The target is a bacterial HicB family antitoxin, part of a toxin-antitoxin system.

Target sequence: MNTMTLDGFTAIITYDPDKDWFRGVIQGLNGTADFHGRSPEELRREFKASLDFFRAMCEKHGRPVRKPASGKFMVLMSPELHELAATAAQAEGTSLNALVERAIRHELSGH

Starting nanobody, numbered sequentially along the chain: QVQLVETGGGLVQAGGSLRLSCAASGNGFINLPFGWYRQAPGKQRELVAAIAKPRVRFYADSVQGRFTISRDNAKNAVYLQMNSLTPEDTAVYFCNAYKRIPGGEGVEKDYWGQGTQVTVSS

A model of the two together, with the target as the first chain:
């Protein structure tokens, strides 16, 4: 996954072959903000411009910049995987929620 | 001073598309951020999309992926392409531009168009 960070915000960078440029989408915002560039230097400049603009729009409208995470979300998986995960959690003496949280933490810690 | 005129509203079936245009006249158009707002009956005006420059845009969650804001500085125009319309999108749509106080906080002047009605029937 190609990412760029600025001021504690992360943007996911993807290539657009039709336009031959890159698009950044800033994560964790109370809304959607994007930017575009053809080089890493341009992307960094446009990231800052996009974040500054989003902050200004939030200020103008009295809105918080970040979207708070509730800590709750729905996961859809195959019935087979669901049963395997539930069985593994039982075997460990833990909840399915705890197993899933641990798995996610493990996946993210490899950075 | 900037004057704004919206066009392109009308009646459309659910699932359909419309393209709104905002013609801007006056000095300094290219330097101002623009936004599209909408107001449904009995509701407050809400920001739908905004554009600071062609490569820096904002979308409200309710329209992300369906609406596209763009600007054409050569034609002094800002556009809102609206796809996959639903009756919930029915509203008067307003074009807005604003000028920030240089080096300061806040907004020096907001400029509003008269609005264009969009009606989405089921």
């Amino acid at each position: 996954m190609n990412t760029m960070t600025l001021d504690g915000f992360t943007a996911i960078i993807t290539y657009d072959p039709d336009k031959d440029w890159f698009r950044g989408v800033i994560q964790g915002l109370n809304g959607t903000a994007d930017f575009h560039g053809r080089s890493p230097e341009e992307l960094r400049r446009e990231f800052k411009a996009s974040l500054d603009f989003f902050r200004a729009m939030c200020e103008k409208h009295g809105r918080p910049v970040r979207k708070p995470a509730s800590g709750k979300f729905m996961v859809l998986m195959s019935p087979e995987l669901h049963e395997l995960a539930a069985t593994a959690a039982q075997a460990e003496g833990t909840s399915l929620n705890a197993l899933v949280e641990r798995a996610i933490r493990h996946e993210l810690s490899g950075h | 001073q900037v004057q704004l005129v919206e066009t392109g509203g009308g009646l459309v079936q659910a699932g359909g598309s419309l393209r709104l245009s905002c013609a801007a006249s006056g000095n300094g158009f290219i330097n101002l951020p623009f936004g599209w707002y909408r107001q449904a009956p009995g509701k407050q005006r809400e920001l739908v999309a905004a554009i600071a420059k062609p490569r820096v845009r904002f979308y409200a969650d309710s329209v992300q992926g369906r609406f596209t804001i763009s600007r054409d500085n050569a034609k002094n125009a800002v556009y809102l392409q609206m796809n996959s319309l639903t009756p919930e999108d029915t509203a008067v749509y307003f074009c807005n531009a604003y000028k920030r106080i240089p080096g300061g906080e806040g907004v020096e002047k907001d400029y509003w168009g008269q609005g264009t009605q969009v009606t989405v029937s089921s």

Every structure and binding outcome described here is a computed prediction rather than a measurement.

## Mutant 1

What does A50→F/I51→D/R55→A/F58→W do to CDR2 of the starting nanobody?

Result: The set is predicted to be deleterious, and the baseline stays. No reliable complex is modelled. In the baseline, binder A50 and F58 rest against the target helix carrying F53, F54 and M57, where larger rings may not fit. Binder R55 also gives up the side chain that pairs with target E42, and I51 becomes charged, so no single cause can be assigned.

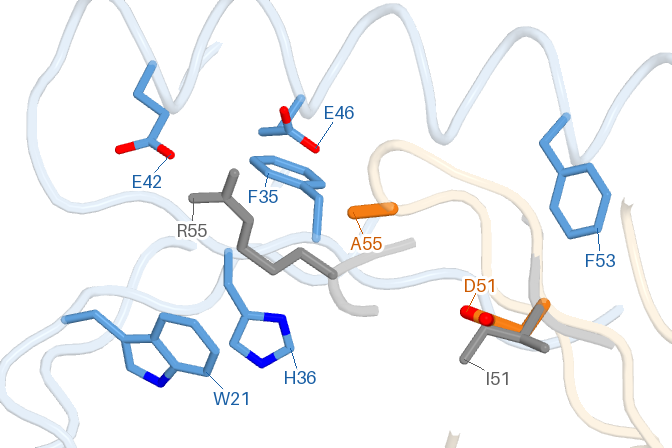
Binder R55→A and I51→D overlaid on the earlier pose near target W21, H36, E42 and F53, with old side chains gray, new ones orange and target residues blue. Only one of the repeated predictions is pictured each time, with dashes for its possible hydrogen bonds; the text follows the consensus of the predictions, so the two can differ.

## Mutant 2

How does the nanobody respond to K53→M/N96→V, in CDR2 and CDR3?

Result: The predicted effect is neutral, so neither replacement is kept. Binder K53 loses its salt bridge to target E46, and N96 its hydrogen bond to target K60. Binder R55 now pairs with target E46, which may compensate.

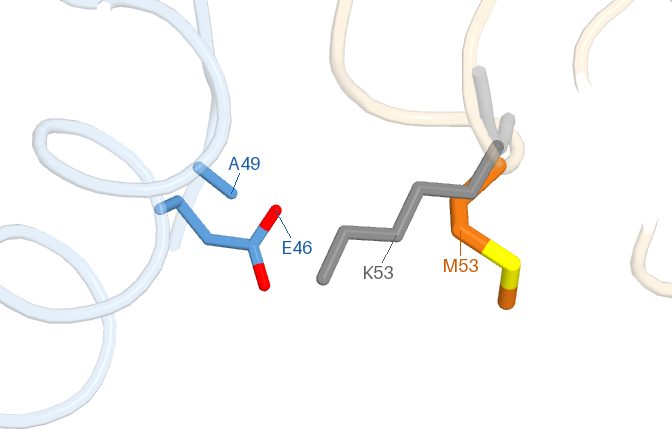
Binder K53→M beside target E46 and A49.

## Mutant 3

What follows from A52→N/F58→M in CDR2?

Result: This pair is predicted to be strongly beneficial and becomes the baseline. Binder N52 lies against target F53, as alanine did. Where binder F58 met only target F54, M58 reaches target A33, F53, F54 and M57. Flexible methionine plausibly fits this hydrophobic patch between strand and helix better than a rigid ring, though its share of the gain is not isolated.

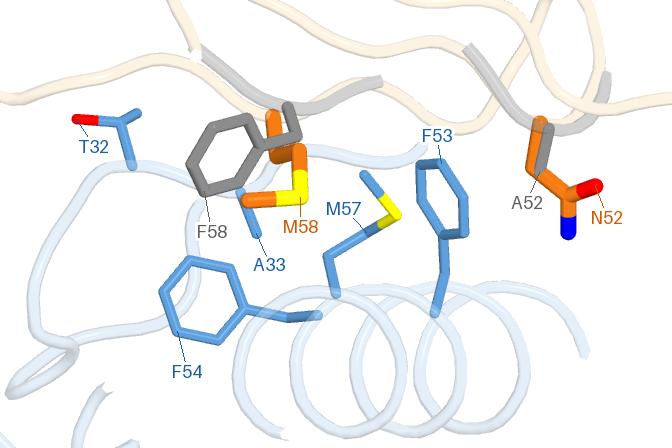
Binder F58→M and A52→N with target A33, F53, F54 and M57.

## Mutant 4

What happens with P33→D/I51→Y/N52→H/D110→R, spread across the CDRs?

Result: The prediction is strongly deleterious, and mutant 3 remains the baseline. The complex cannot be modelled with confidence. Binder P33 and N52 had flanked target F53, a ring unlikely to welcome a charged neighbour. Binder D110 had formed a salt bridge with target K60, which arginine would be expected to repel. The added bulk at binder 51 and 52 could also contribute.

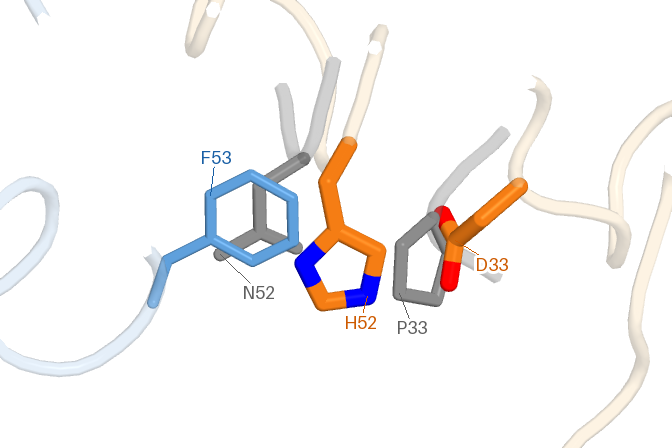
Binder N52→H and P33→D around target F53.

## Mutant 5

What is the effect of Y59→S in CDR2?

Result: Serine is predicted to be beneficial and is carried forward. Binder Y59 held target T32 through a backbone-to-backbone hydrogen bond. S59 keeps it and adds a side-chain hydrogen bond, suggesting that a short hydroxyl group suits this strand. Elsewhere, binder D61 settles against target N30, while binder R57 loses its backbone bond to target D34.

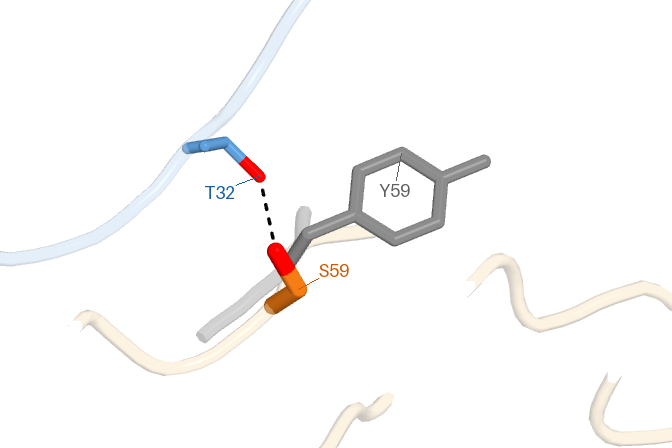
Binder Y59→S next to target T32.

## Mutant 6

How does CDR2 fare with V56→G/R57→G?

Result: The pair is predicted to be beneficial and joins the baseline. Binder V56 had leaned on target A49 and F53, while R57 only grazed the surface. G56 makes little contact, but the G57 backbone hydrogen-bonds to target D34, and the backbone of binder R55 now bonds to target H36. Glycine's conformational freedom probably lets the loop line up along the target strand.

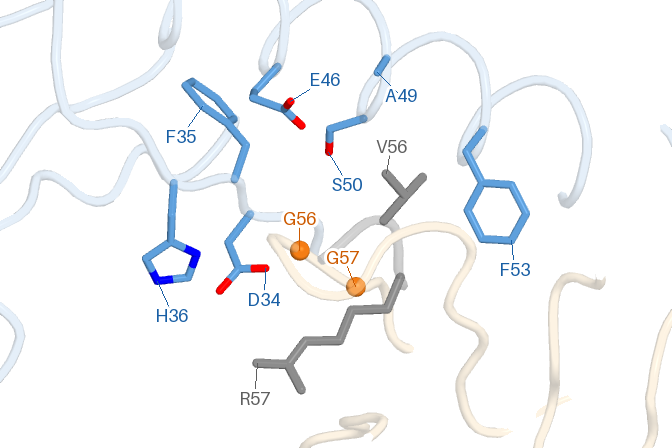
Binder R57→G and V56→G near target D34, F35, H36, A49 and F53.

## Mutant 7

What comes of A50→L/I51→N/N52→I in CDR2 together with Y98→N in CDR3?

Result: A strongly deleterious effect is predicted, leaving the baseline unchanged. No dependable pose emerges. Binder A50 and N52 had sat against target F53, and Y98 against target M57 and K60. Branched side chains may crowd the former site while asparagine leaves the latter less covered. As in mutants 1 and 4, binder I51 also changes, which confounds the reading.

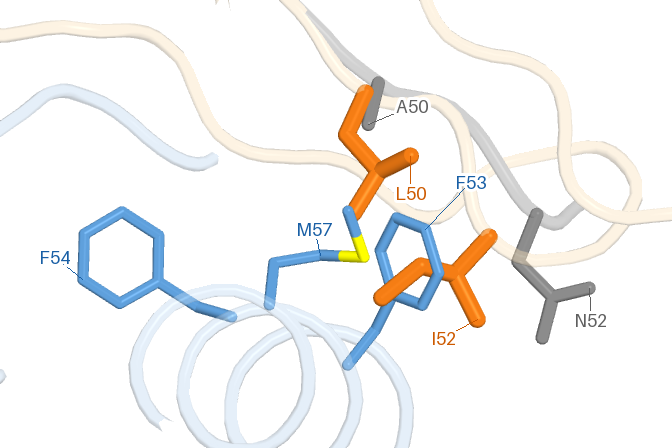
Binder N52→I and A50→L superimposed on the earlier pose by target F53, F54 and M57.

## Mutant 8

What does G57→L/S59→R do in CDR2?

Result: These replacements are predicted to be strongly deleterious and are dropped. The binder has no trustworthy placement. Binder G57 and S59 had hydrogen-bonded to target D34 and T32, and large side chains may obstruct the close approach that this strand pairing needs.

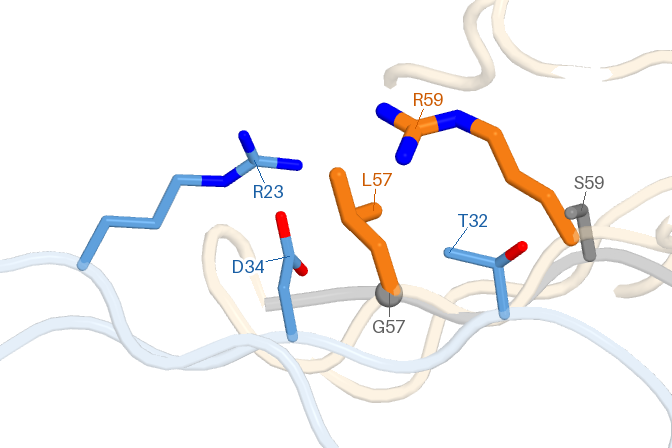
Binder S59→R and G57→L with target R23, T32 and D34.

## Mutant 9

Does K109→T in CDR3 alter predicted binding?

Result: It is predicted to be neutral and is not adopted. Binder K109 has no lasting contact, and threonine only brushes target K60, consistent with a peripheral position.

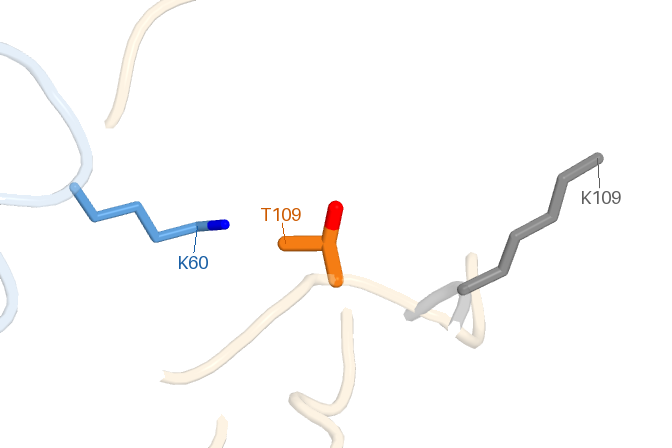
Binder K109→T near target K60, with the old binder overlaid on the new pose.

## Mutant 10

And what of V107→K, also in CDR3?

Result: The prediction is again neutral, and valine stays. Neither side chain engages the target consistently, so the added charge apparently finds no partner.

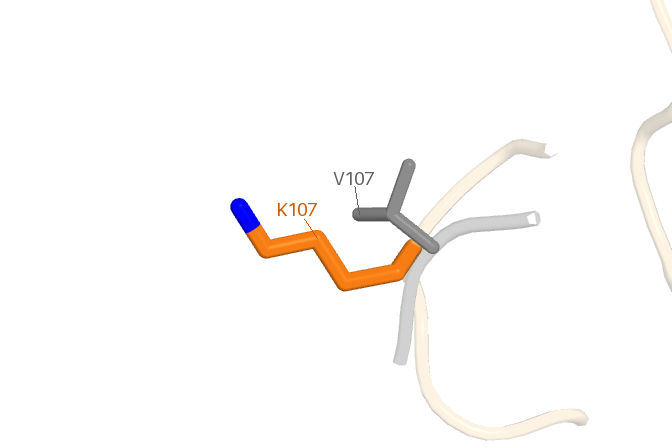
Binder V107→K, with no target residue near enough to draw.

## Mutant 11

How does S59→N in CDR2 compare with the baseline?

Result: Asparagine is predicted to be strongly deleterious, so serine stays. The backbone bonds to target T32 survive, but the side-chain hydrogen bond disappears, as does the contact of binder D61 with target N30. Polarity alone seems insufficient: the longer amide probably cannot reproduce the hydroxyl's geometry.

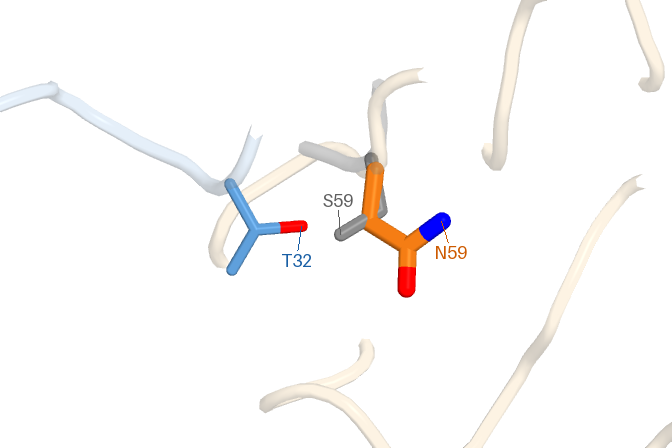
Binder S59→N beside target T32.

## Mutant 12

What changes with S59→T in CDR2 and Y98→Q in CDR3?

Result: Together they are predicted to be neutral, and the baseline holds. Binder T59 preserves serine's hydrogen bonds to target T32, supporting the case for a short hydroxyl side chain. Binder Q98 gives up tyrosine's contact with target M57 but stays against target K60 and hydrogen-bonds to it, perhaps an even trade.

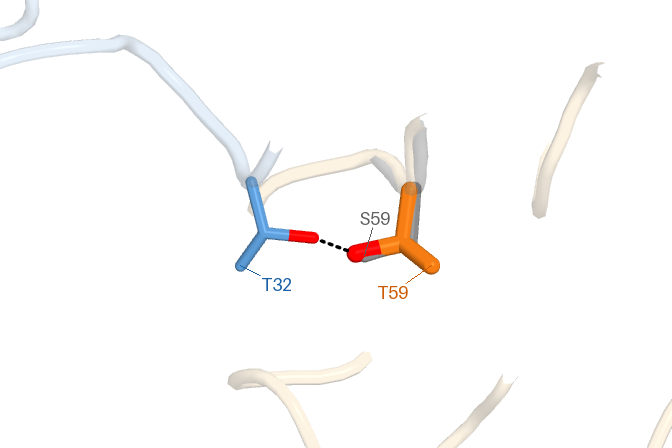
Binder S59→T alongside target T32.

## Mutant 13

What is the consequence of I51→L in CDR2?

Result: The replacement is predicted to be strongly deleterious and is discarded. Both isomers only skim target F53, so direct contacts do not explain it. Binder R55 loses its backbone pairing with target H36, hinting that isoleucine may support the loop's shape.

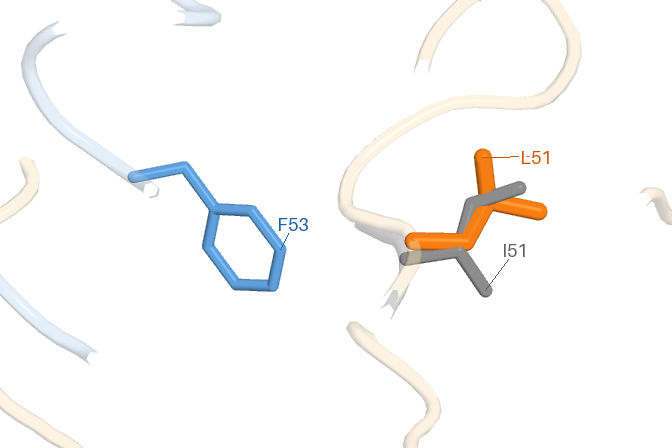
Binder I51→L near target F53.

## Mutant 14

What do K53→T/P54→S/E105→I/G106→P do across CDR2 and CDR3?

Result: The combination is predicted to be beneficial and forms the new baseline. Of the old residues, only binder K53 made even slight contact. T53 makes no persistent contact, but S54 hydrogen-bonds to target E46. Binder I105 lies against target E59 and K60, while P106 covers target A56 and M57 and bonds to K60 through its backbone.

This wider coverage of the helix may outweigh the losses, which include the hydrogen bond from binder Y37 to target H61 and the backbone pairing of binder R55 with target H36. No replacement can be credited alone.

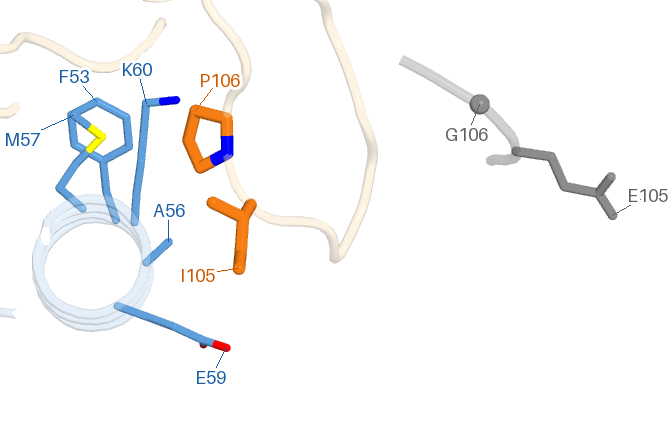
Binder G106→P and E105→I by target A56, M57, E59 and K60, with the old binder overlaid on the new pose.

## Mutant 15

What happens when CDR2 carries G57→K?

Result: Lysine is predicted to be deleterious, and glycine is retained. Binder K57 keeps the backbone bonds to target D34 and adds a salt bridge to it, but also brings positive charge close to target R23. That repulsion, or the loss of glycine's flexibility, may cost more than the salt bridge returns.

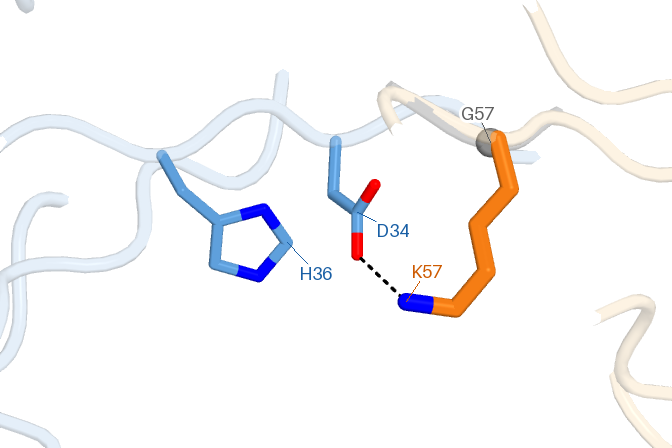
Binder G57→K with target D34 and H36.

## Mutant 16

How does the design take S54→R/G56→D/G57→Y in CDR2 plus P106→V in CDR3?

Result: The set is predicted to be strongly deleterious and is not kept. Binder R54 trades a hydrogen bond for a salt bridge with target E46 but approaches the like charge of target R45. Binder D56 similarly sits near the negative target E46. Y57 retains backbone pairing with target D34 and bonds to target R23, while V106 loses proline's hold on the helix. Charge repulsion and lost CDR3 contact are both plausible causes.

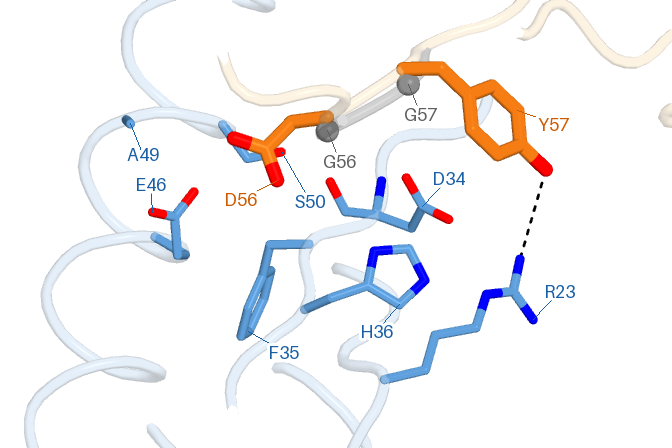
Binder G57→Y and G56→D among target R23, D34, E46 and S50.

## Mutant 17

What does K109→T do in the remodelled CDR3?

Result: Its predicted effect is neutral here too, so lysine stays. Threonine again just grazes target K60, where lysine made no stable contact. Binder I105 slips off target K60 without an evident penalty.

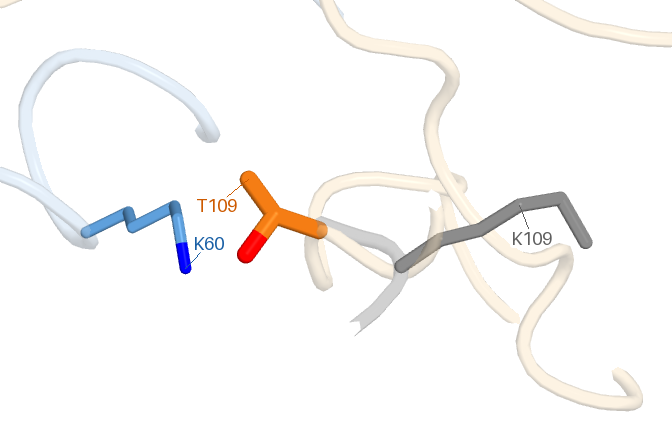
Binder K109→T and target K60, with the old binder superimposed on the new pose.

## Mutant 18

What follows from S59→Y in CDR2 with Y98→L/I101→R/E108→A in CDR3?

Result: A deleterious effect is predicted, and the baseline stands. Binder Y59 rests on target T32 but lacks serine's side-chain hydrogen bond, reversing mutant 5. Binder A108 loses glutamate's salt bridge to target K60, and I105 leaves the helix. L98 still meets target M57, and position 101 remains out of contact. The lost polar bonds are likely contributors, though they cannot be separated.

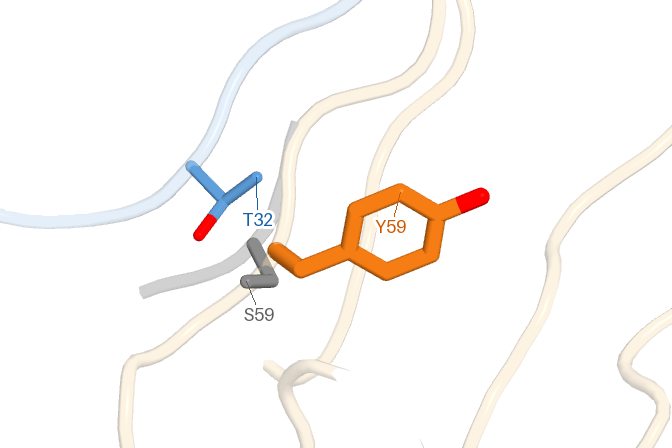
Binder S59→Y against target T32.

## Mutant 19

Does P102→G in CDR3 make a difference?

Result: Glycine is predicted to be neutral and is not carried forward. Neither residue holds a contact with the target. Binder R55 parts from target W21 and binder P106 from target A56, apparently at little cost.

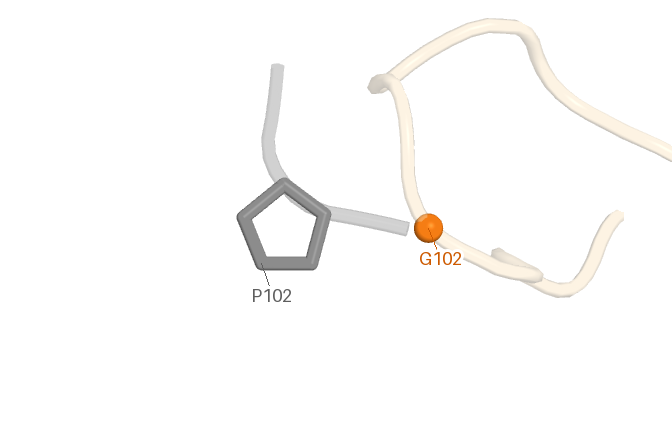
Binder P102→G, with the old binder overlaid on the new pose and no target residue within drawing range.

## What the predictions favor

The best design is mutant 14, which carries A52→N/K53→T/P54→S/V56→G/R57→G/F58→M/Y59→S/E105→I/G106→P. It is predicted to be a large improvement on the start, with a confidently modelled interface.

Final sequence: QVQLVETGGGLVQAGGSLRLSCAASGNGFINLPFGWYRQAPGKQRELVAAINTSRGGMSADSVQGRFTISRDNAKNAVYLQMNSLTPEDTAVYFCNAYKRIPGGIPVEKDYWGQGTQVTVSS

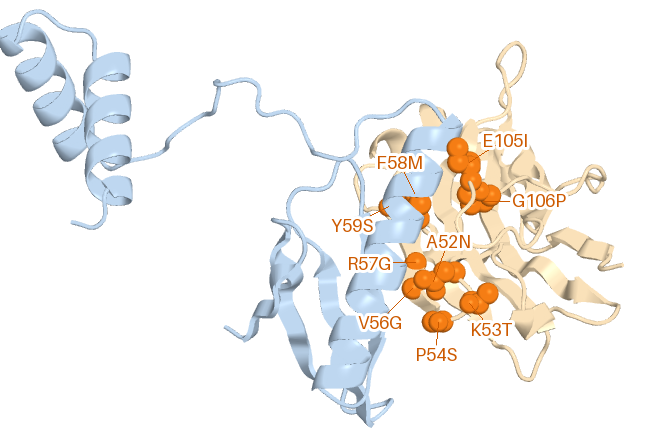
The final complex, with the target pale blue, the binder pale orange and side chains that differ from the start as orange spheres.

Along the target strand at T32 to D34, the predictions favor backbone pairing with small CDR2 residues: glycine at binder 57, introduced with glycine at 56, and serine or possibly threonine at 59. On the hydrophobic patch of target A33, F53, F54 and M57, they favor flexible methionine at binder 58, with compact P33, A50 and N52 around the target F53 ring. Binder I51 is best preserved despite its slight contact.

Along the helix from target A56 to H61, the favored design supplies nonpolar surface through binder Y37, L47, Y98, I105 and P106, while binder E108 pairs with target K60. Binder S54 offers a hydroxyl to target E46. Binder positions 102, 107 and 109 each tolerated the replacement tried.

The predictions argue against large side chains at binder 57 and 59, and against leucine at 51. Less certainly, because these came in combinations, they disfavor extra bulk at binder 50 and like charges near target R45, E46 or K60. An added salt bridge is no guarantee of better predicted binding, especially where a like charge such as target R23 lies close by.